The target is a DsrE family protein from Pseudomonadota.

Target sequence: MPKIVIHIFHADESSLGTGSHLAERIRQIKDERGLALEVYVFGPAEKALMNPDFSTFNTAIDGLVKEGIAVYTCIDIAKAIAAEEAFRARGIQMAYARDKFSEYALEGATVIGF

Starting binder sequence: MSDDDDEEEIAKVADMLIKAFKKNGMSPEDFAIEEIEKLGPNAFSVNLYFRKKNLRVHIFLGGGVDEQELSDFIEFFAEVLKS

The two are predicted to dock like this:
Amino acid sequence: MPKIVIHIFHADESSLGTGSHLAERIRQIKDERGLALEVYVFGPAEKALMNPDFSTFNTAIDGLVKEGIAVYTCIDIAKAIAAEEAFRARGIQMAYARDKFSEYALEGATVIGF
Amino acid sequence: MSDDDDEEEIAKVADMLIKAFKKNGMSPEDFAIEEIEKLGPNAFSVNLYFRKKNLRVHIFLGGGVDEQELSDFIEFFAEVLKS
């Protein structure tokens, strides 16, 4: 099954908005198209998950999790911003970026970064 | 050198991107292909810039370039970008 990974790194409004919106659009059609979808939030975008000023982004990410999409964040950043419990409570998973991106490369996934 | 073959493959990927965006109502004035790099057999890195949104997008195509998969992605991506 082909895999698409939406990687969201930058915390400007266009990057957060377009990245999360594209992930939701792919979620809606993934079963029909025979696609797997995964989301990896990293860098400044990961910090935005703990910032209430980014409510649209946070709502979009929580919606993806609720619909059963695997959403990962970086363990080191989560620790640095004391977000581990909050991410866990939201169903957001944590993994080293190097491990996940190595996995994506080995799977032949299409990674789209924002 | 194998660089000549890489340039031809890169040009084909660029052509596929331009065609897919055009089919979806995006002209060359809406976006730029800033870079396409072959990373290895069947692996490409693509850097796009969307002027209206001031947005840079990085695409890694692993496992080769599947024209249908790329077309499907561009269709949804273009729709998202048109607001």

All structures and binding outcomes here are computed predictions, not measurements.

## Design 1

The binder's Asp72 forms a salt bridge with target Arg33, Phe77 rests against target Leu22 and Phe114, and Asp6 makes no lasting contact. Could Asp6Glu, Asp72Phe and Phe77Leu weaken the interaction?

Result: Unlikely; predicted binding is much stronger, and this becomes the reference, the design on which further replacements are made. Phe72 lies against target Ile29, Arg33 and Leu35, Leu77 keeps the Phe114 contact, and binder Gly63 gains a backbone hydrogen bond to target Gly108. Broader packing and the added bond may help, but no single replacement can take the credit.

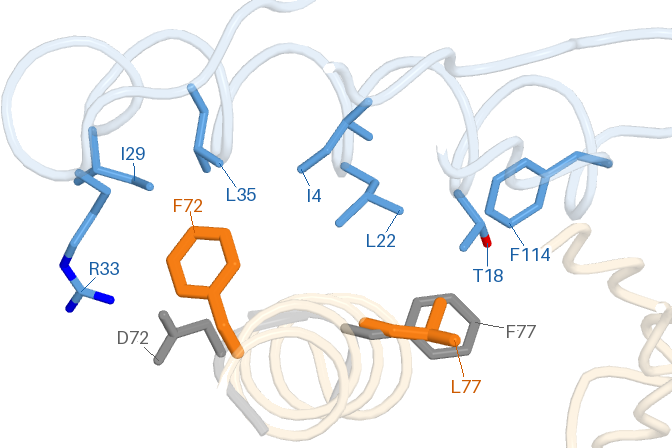
Asp72Phe and Phe77Leu, with old side chains gray, new ones orange and target residues, including Ile29, Arg33 and Phe114, blue. The close-ups each come from a single predicted structure, whose polar contacts are dashed; the discussion ignores those that don't recur across predictions.

## Design 2

Ile59, on the binder's third strand, touches target Ile112. Suppose Ile59Arg is introduced: what happens to binding?

Result: It probably weakens greatly, and the reference stands. No reliable bound arrangement emerges, perhaps because a long, charged side chain suits this nonpolar contact poorly.

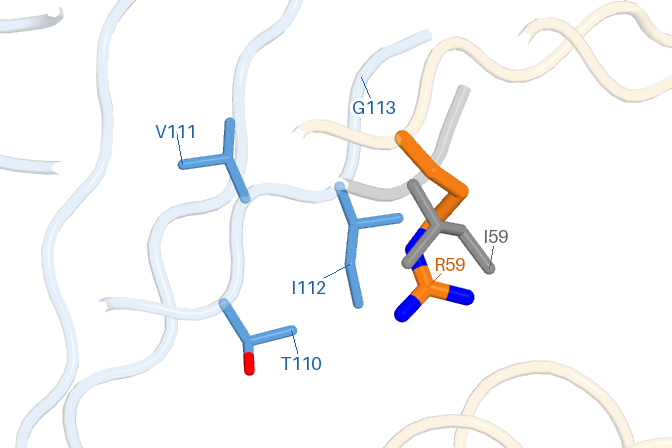
Ile59Arg beside target Thr110, Val111, Ile112 and Gly113.

## Design 3

Binder Ile59 meets target Ile112, Phe60 meets target Ala105 and Val111, and Phe76 meets target Arg25 and Ile29. How does a design with Ile59Val, Phe60Leu and Phe76Trp compare with the reference?

Result: It probably underperforms and is set aside. Val59 and Trp76 keep the same partners, while Leu60 holds target Val111 but loses Ala105. The smaller strand residues may pack less fully, or the tryptophan may fit less well.

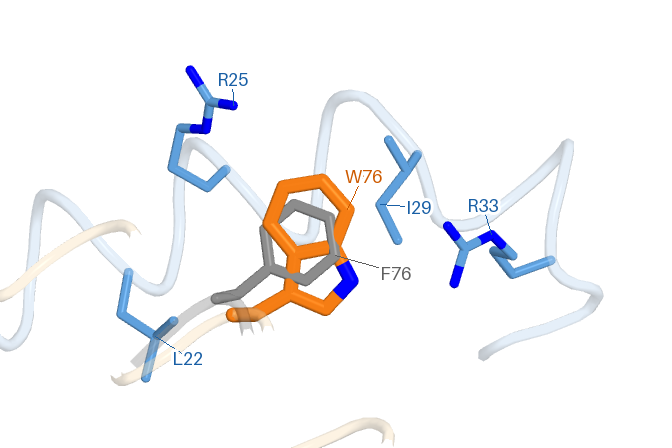
Phe76Trp near target Leu22, Arg25, Ile29 and Arg33.

## Design 4

The binder's Gly63 bonds to the backbone of target Gly108, Phe72 covers target Ile29, Arg33 and Leu35, and Leu81 touches target Thr18. Could Gly63Val, Phe72Val and Leu81Phe weaken the interaction?

Result: Yes, predicted binding falls sharply, and none is kept. The binder cannot be placed with confidence. Valine may restrict a loop that needs glycine's flexibility, though either size change on the second helix could also contribute.

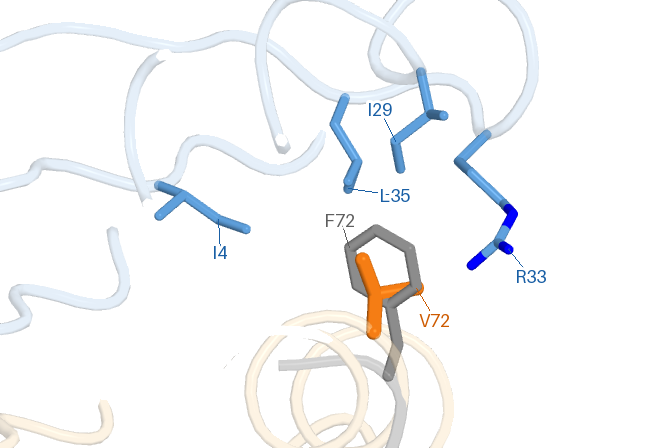
Phe72Val among target Ile4, Ile29, Arg33 and Leu35.

## Design 5

Binder Lys53 makes a backbone hydrogen bond to target Ser14, Val57 sits against target Phe114, and Ser83 grazes target His21. What happens if Lys53Leu, Val57His and Ser83Gln are introduced?

Result: Binding is expected to weaken greatly, so the reference stays. There is no dependable complex to inspect. One possibility is that histidine is too large or polar for the space valine fills.

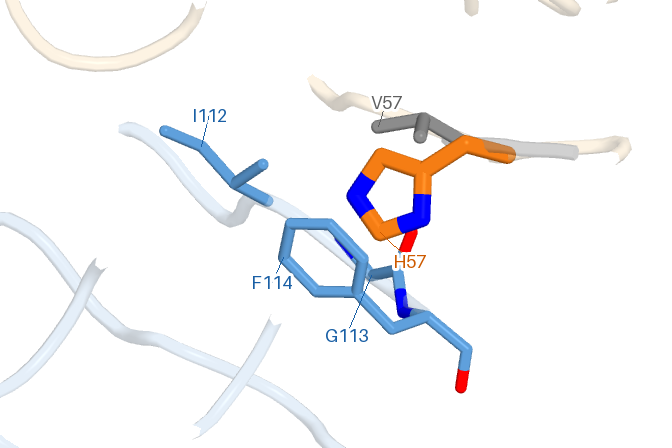
Val57His, laid onto the earlier design's pose, beside target Ile112, Gly113 and Phe114.

## Design 6

The binder's Gly62 bonds to the backbone of target Ala109, Phe73 touches target Ile4 and Thr110, and Leu81 meets target Thr18. How do Gly62Gln, Phe73Tyr and Leu81Ser fare against the reference?

Result: They probably underperform it and are dropped. Gln62 still bonds to target Ala109 and reaches Ala105 and Gly108, while Tyr73 adds a hydrogen bond to target Thr110. However, Ser81 loses its contact and binder Val80 leaves target Leu22, so lost packing may outweigh the gains.

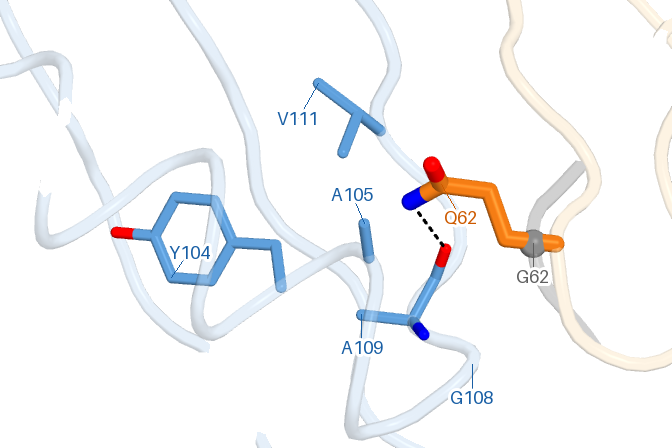
Gly62Gln near target Ala105, Gly108 and Ala109.

## Design 7

Binder His58 pairs its backbone with target Gly113, Phe72 contacts target Ile29, Arg33 and Leu35, and Leu81 contacts target Thr18. Could His58Leu, Phe72Leu and Leu81Gln weaken the interaction?

Result: Yes, weaker binding is predicted, and the reference holds. Leu58 preserves the backbone bond, but Leu72 reaches only target Ile29 and Gln81 just brushes Thr18. Thinner packing along the binder's helix is a plausible cause.

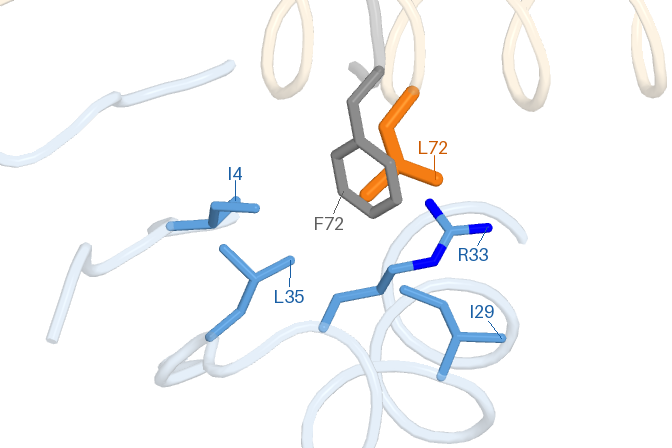
Phe72Leu among target Ile4, Ile29, Arg33 and Leu35.

## Design 8

Val80, late in the binder's second helix, sits against Thr18, His21 and Leu22 on a target helix. Suppose Val80Ile is introduced: what happens to binding?

Result: It is predicted to improve, making this the new reference. Ile80 keeps the same partners, and binder Phe72 now also reaches target Ile26. One extra carbon probably fills the site better while preserving valine's branching near the backbone.

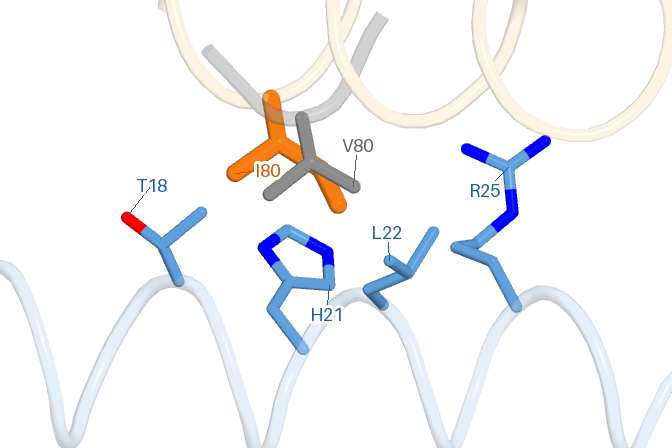
Val80Ile against target Thr18, His21, Leu22 and Arg25.

## Design 9

Binder Arg56 skims target Gly113 and Phe114, Leu77 touches Phe114, and Ile80 meets target Thr18, His21 and Leu22. How does a design with Arg56His, Leu77Tyr and Ile80Val compare?

Result: It probably falls far below the reference and is discarded. His56 stays peripheral, Tyr77 adds target Leu22, and Val80 trades target Thr18 for Arg25. Binder Gly63 also loses its backbone bond. Returning to valine likely costs something, and the bulky tyrosine may shift the binder.

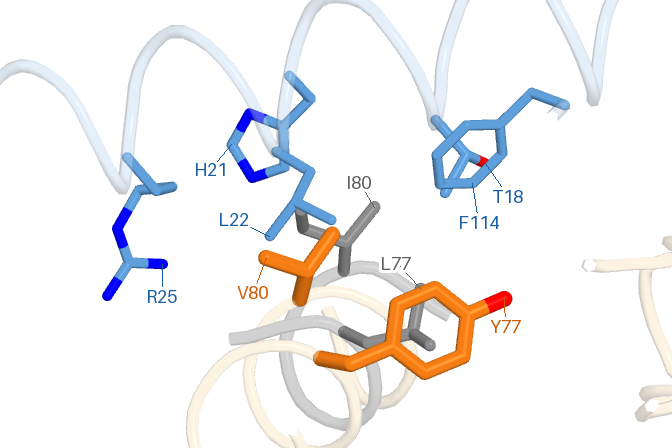
Ile80Val and Leu77Tyr near target Thr18, Leu22, Arg25 and Phe114.

## Design 10

The binder's Ile80 nestles among target Thr18, His21 and Leu22. Could Ile80Met weaken the interaction?

Result: Yes, by a large predicted margin, so isoleucine stays. Met80 touches the same residues, but neighbouring Leu81 loses target Thr18. Shape appears to matter here, since methionine is also nonpolar but is longer, unbranched and more flexible.

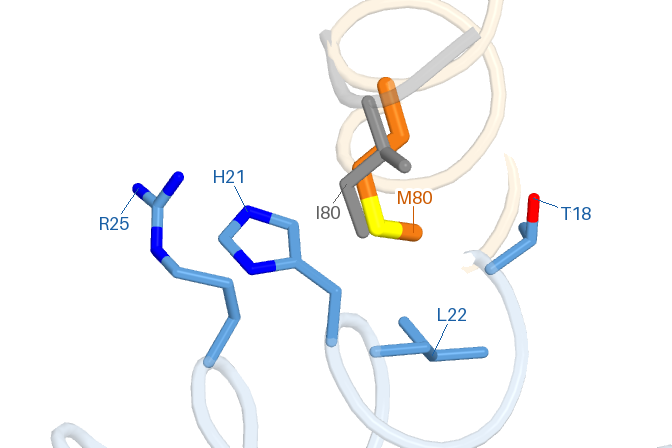
Ile80Met against target Thr18, His21, Leu22 and Arg25.

## Design 11

Val57, on the binder's third strand, leans on target Phe114. What happens to binding if Val57Phe is introduced?

Result: It probably weakens greatly, and valine is retained. Phe57 still meets Phe114, but contacts rearrange elsewhere: binder Glu69, Phe72 and Leu81 lose their links to target Thr110, Ile26 and Thr18, respectively. The larger ring may push the binder's helix out of position.

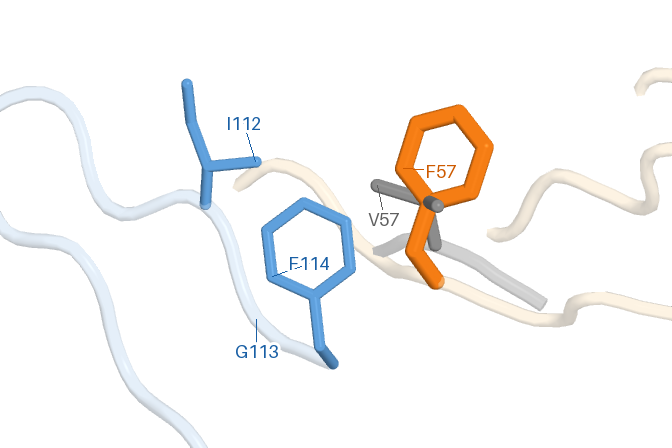
Val57Phe beside target Ile112, Gly113 and Phe114.

## Design 12

Glu69, early in the binder's second helix, hydrogen-bonds to target Thr110. How does Glu69Ile compare with the reference?

Result: It probably outperforms the reference and takes its place. Ile69 gives up the bond and rests on target Pro2, although binder Ile59 and Leu81 lose their contacts. A nonpolar side chain may suit this spot because shielding a charge from water can cost more than a hydrogen bond repays.

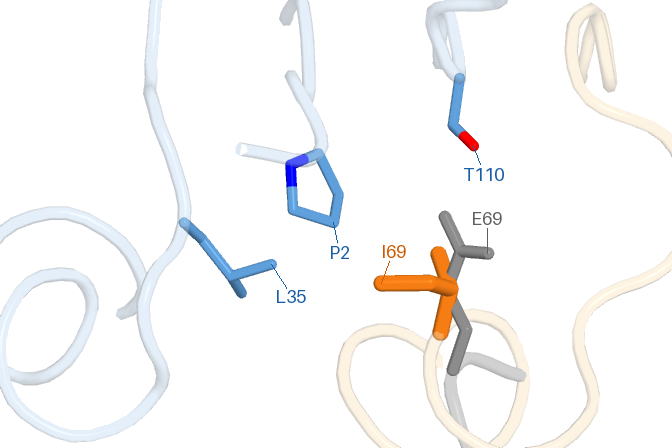
Glu69Ile near target Pro2, Leu35 and Thr110.

## Design 13

Binder Leu55 touches target Ser14, Ser15, Thr18 and Phe114. Phe60 meets target Ala105 and Val111, and Phe72 spans target Ile4, Ile26, Ile29, Arg33 and Leu35. Could Leu55Gln, Phe60Leu and Phe72Tyr weaken the interaction?

Result: Unlikely; they are expected to strengthen it, and all three enter the reference. Gln55 hydrogen-bonds to both target serines, Leu60 holds target Val111, and Tyr72 lies on target Pro2, Ile4 and Leu35. Binder Ser71 and Glu75 now engage target Arg33. Matching an amide to the serines plausibly helps, though its effect is not isolated.

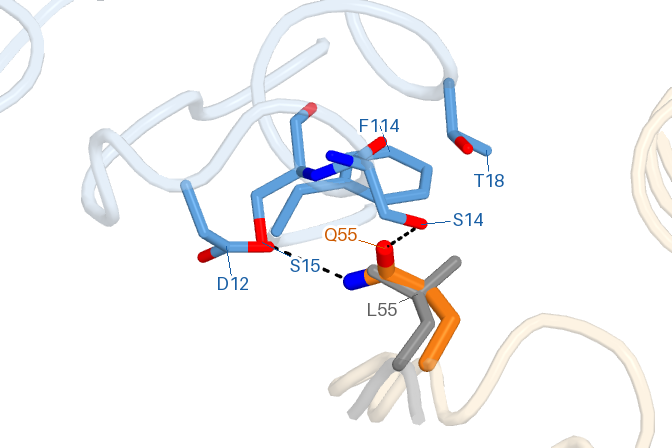
Leu55Gln near target Ser14, Ser15, Thr18 and Phe114.

## Design 14

Asn54, on the binder's third strand, has no stable contact with the target. Suppose Asn54Asp is introduced: what happens to binding?

Result: Probably little changes, and the reference remains. Asp54 finds no partner either, so the added charge seems to lie outside the interface.

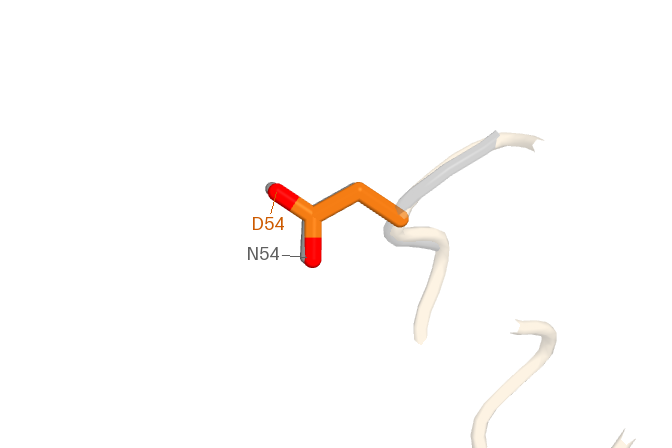
Asn54Asp, with no target residue close enough to draw.

## Design 15

Binder Phe31 and Gln68 make no lasting target contact, while Tyr72 touches target Pro2, Ile4 and Leu35. How do Phe31Tyr, Gln68Arg and Tyr72Ile fare against the reference?

Result: They probably match it and are not carried forward. Tyr31 remains uninvolved, Arg68 bonds to the backbone of target Arg33, and Ile72 lies against that same target residue. Binder Ile69 gains packing as Ser71 and Glu75 release it, so gains and losses may cancel.

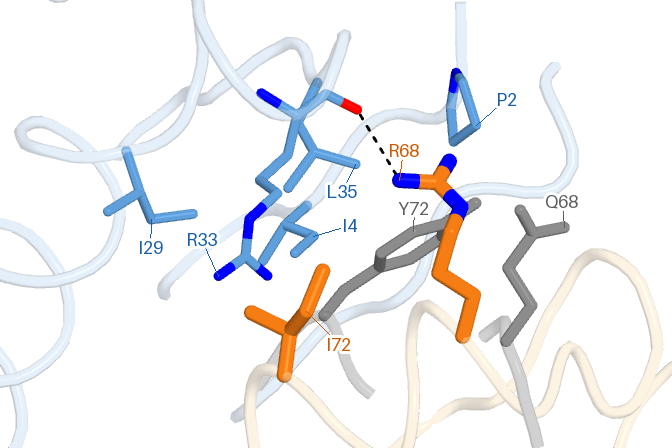
Tyr72Ile and Gln68Arg near target Pro2, Ile4, Arg33 and Leu35.

## Design 16

The binder's Gln55 hydrogen-bonds to target Ser14 and Ser15, whereas its Glu34 and Val46 have no steady partners on the target. Could Glu34Val, Val46Ile and Gln55Leu weaken the interaction?

Result: Yes, modelled binding weakens, and the reference is unchanged. Val34 and Ile46 stay out of contact, and Leu55 touches the serines without those hydrogen bonds. This supports a preference for glutamine, although the other replacements could act through the binder's fold.

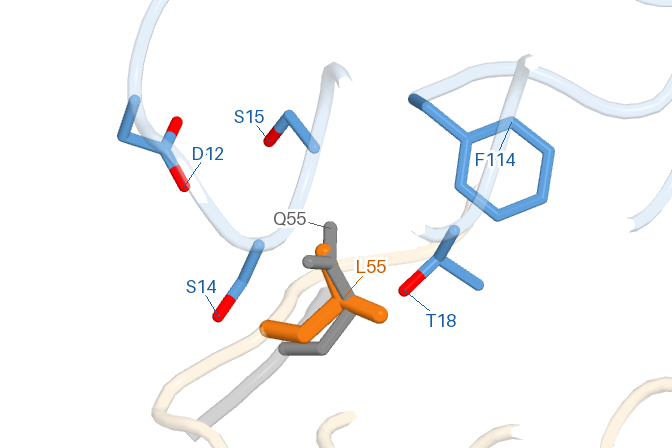
Gln55Leu near target Ser14, Ser15, Thr18 and Phe114.

## Design 17

Ala43, on the binder's second strand, does not consistently touch the target. What happens if Ala43Trp is introduced?

Result: Binding is predicted to weaken, so alanine stays. Trp43 reaches target Ala105, but binder Gly63 loses its bond to target Gly108, and Ser71 and Glu75 lose target Arg33. Making room for the large ring may displace more useful contacts.

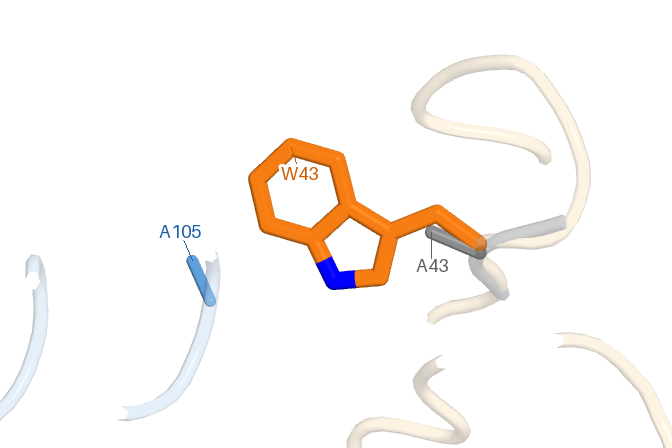
Ala43Trp beside target Ala105.

## Design 18

Gly64 lies in a binder loop without any lasting target contact. How does Gly64Pro compare with the reference?

Result: It probably underperforms and is not kept. Pro64 makes no contact either, and adjacent Gly63 loses its backbone bond to target Gly108. Proline's rigid ring likely disfavours the loop shape that this bond needs.

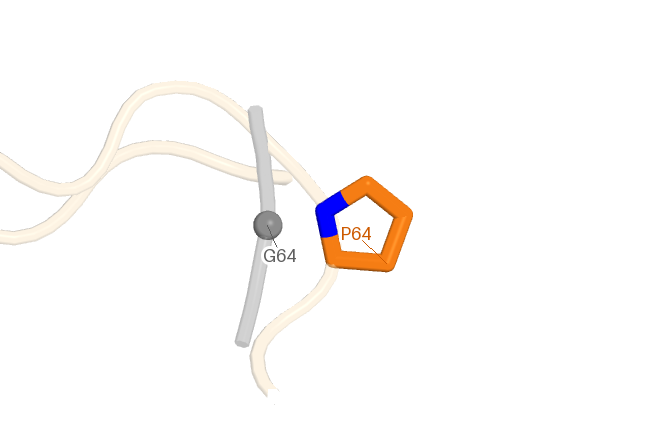
Gly64Pro, with no target residue near enough to show.

## Design 19

The binder's Tyr72 rests on target Pro2, Ile4 and Leu35. Could Tyr72Asn weaken the interaction?

Result: Unlikely; predicted binding stays similar, and the reference keeps tyrosine. Asn72 touches only target Leu35. The contacts do not explain this tolerance, but the ring seems dispensable in this setting.

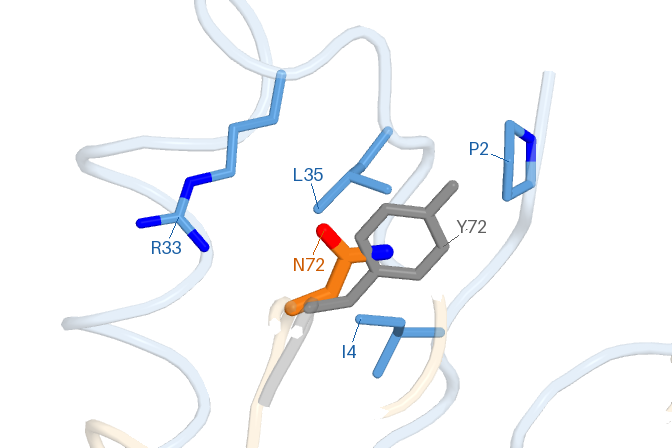
Tyr72Asn among target Pro2, Ile4, Arg33 and Leu35.

## What this target wants

The best overall is Design 13, predicted to bind far better than the starting binder. It carries Asp6Glu, Leu55Gln, Phe60Leu, Glu69Ile, Asp72Tyr, Phe77Leu and Val80Ile.

Final binder sequence: MSDDDEEEEIAKVADMLIKAFKKNGMSPEDFAIEEIEKLGPNAFSVNLYFRKKNQRVHILLGGGVDEQILSYFIEFLAEILKS

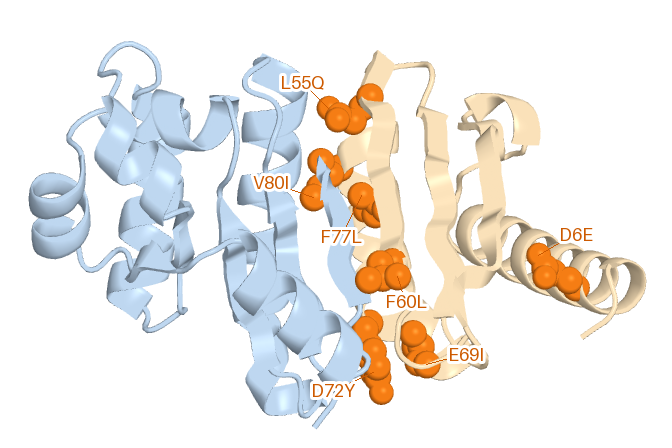
The final complex, with the target pale blue, the binder pale orange and side chains that differ from the start as orange spheres.

The predictions favour a binder whose strand and following loop pair with the target's last strand and the loop before it. Binder positions 58, 60, 62 and 63 form backbone hydrogen bonds with target Gly113, Val111, Ala109 and Gly108, respectively. Along the strand, the preferred side chains are a compact valine at 57 against target Phe114, a nonpolar isoleucine at 59 against target Ile112, and probably glutamine at 55 for target Ser14 and Ser15.

On the binder's second helix, the clearest preferences are isoleucine at 80, against target Thr18, His21 and Leu22, and isoleucine over glutamate at 69. Binder Phe73, Phe76, Leu77 and Leu81 supply further packing, and Glu75 and Glu79 form salt bridges with target Arg33 and Arg25, though none of these is tested alone. Position 72 tolerates quite different side chains in the final setting.

The predictions argue against arginine at binder position 59, bulky rings at 57 or 43, methionine at 80 and proline at 64. An added contact is worth little if it disturbs the backbone pairing or the fit of the helix.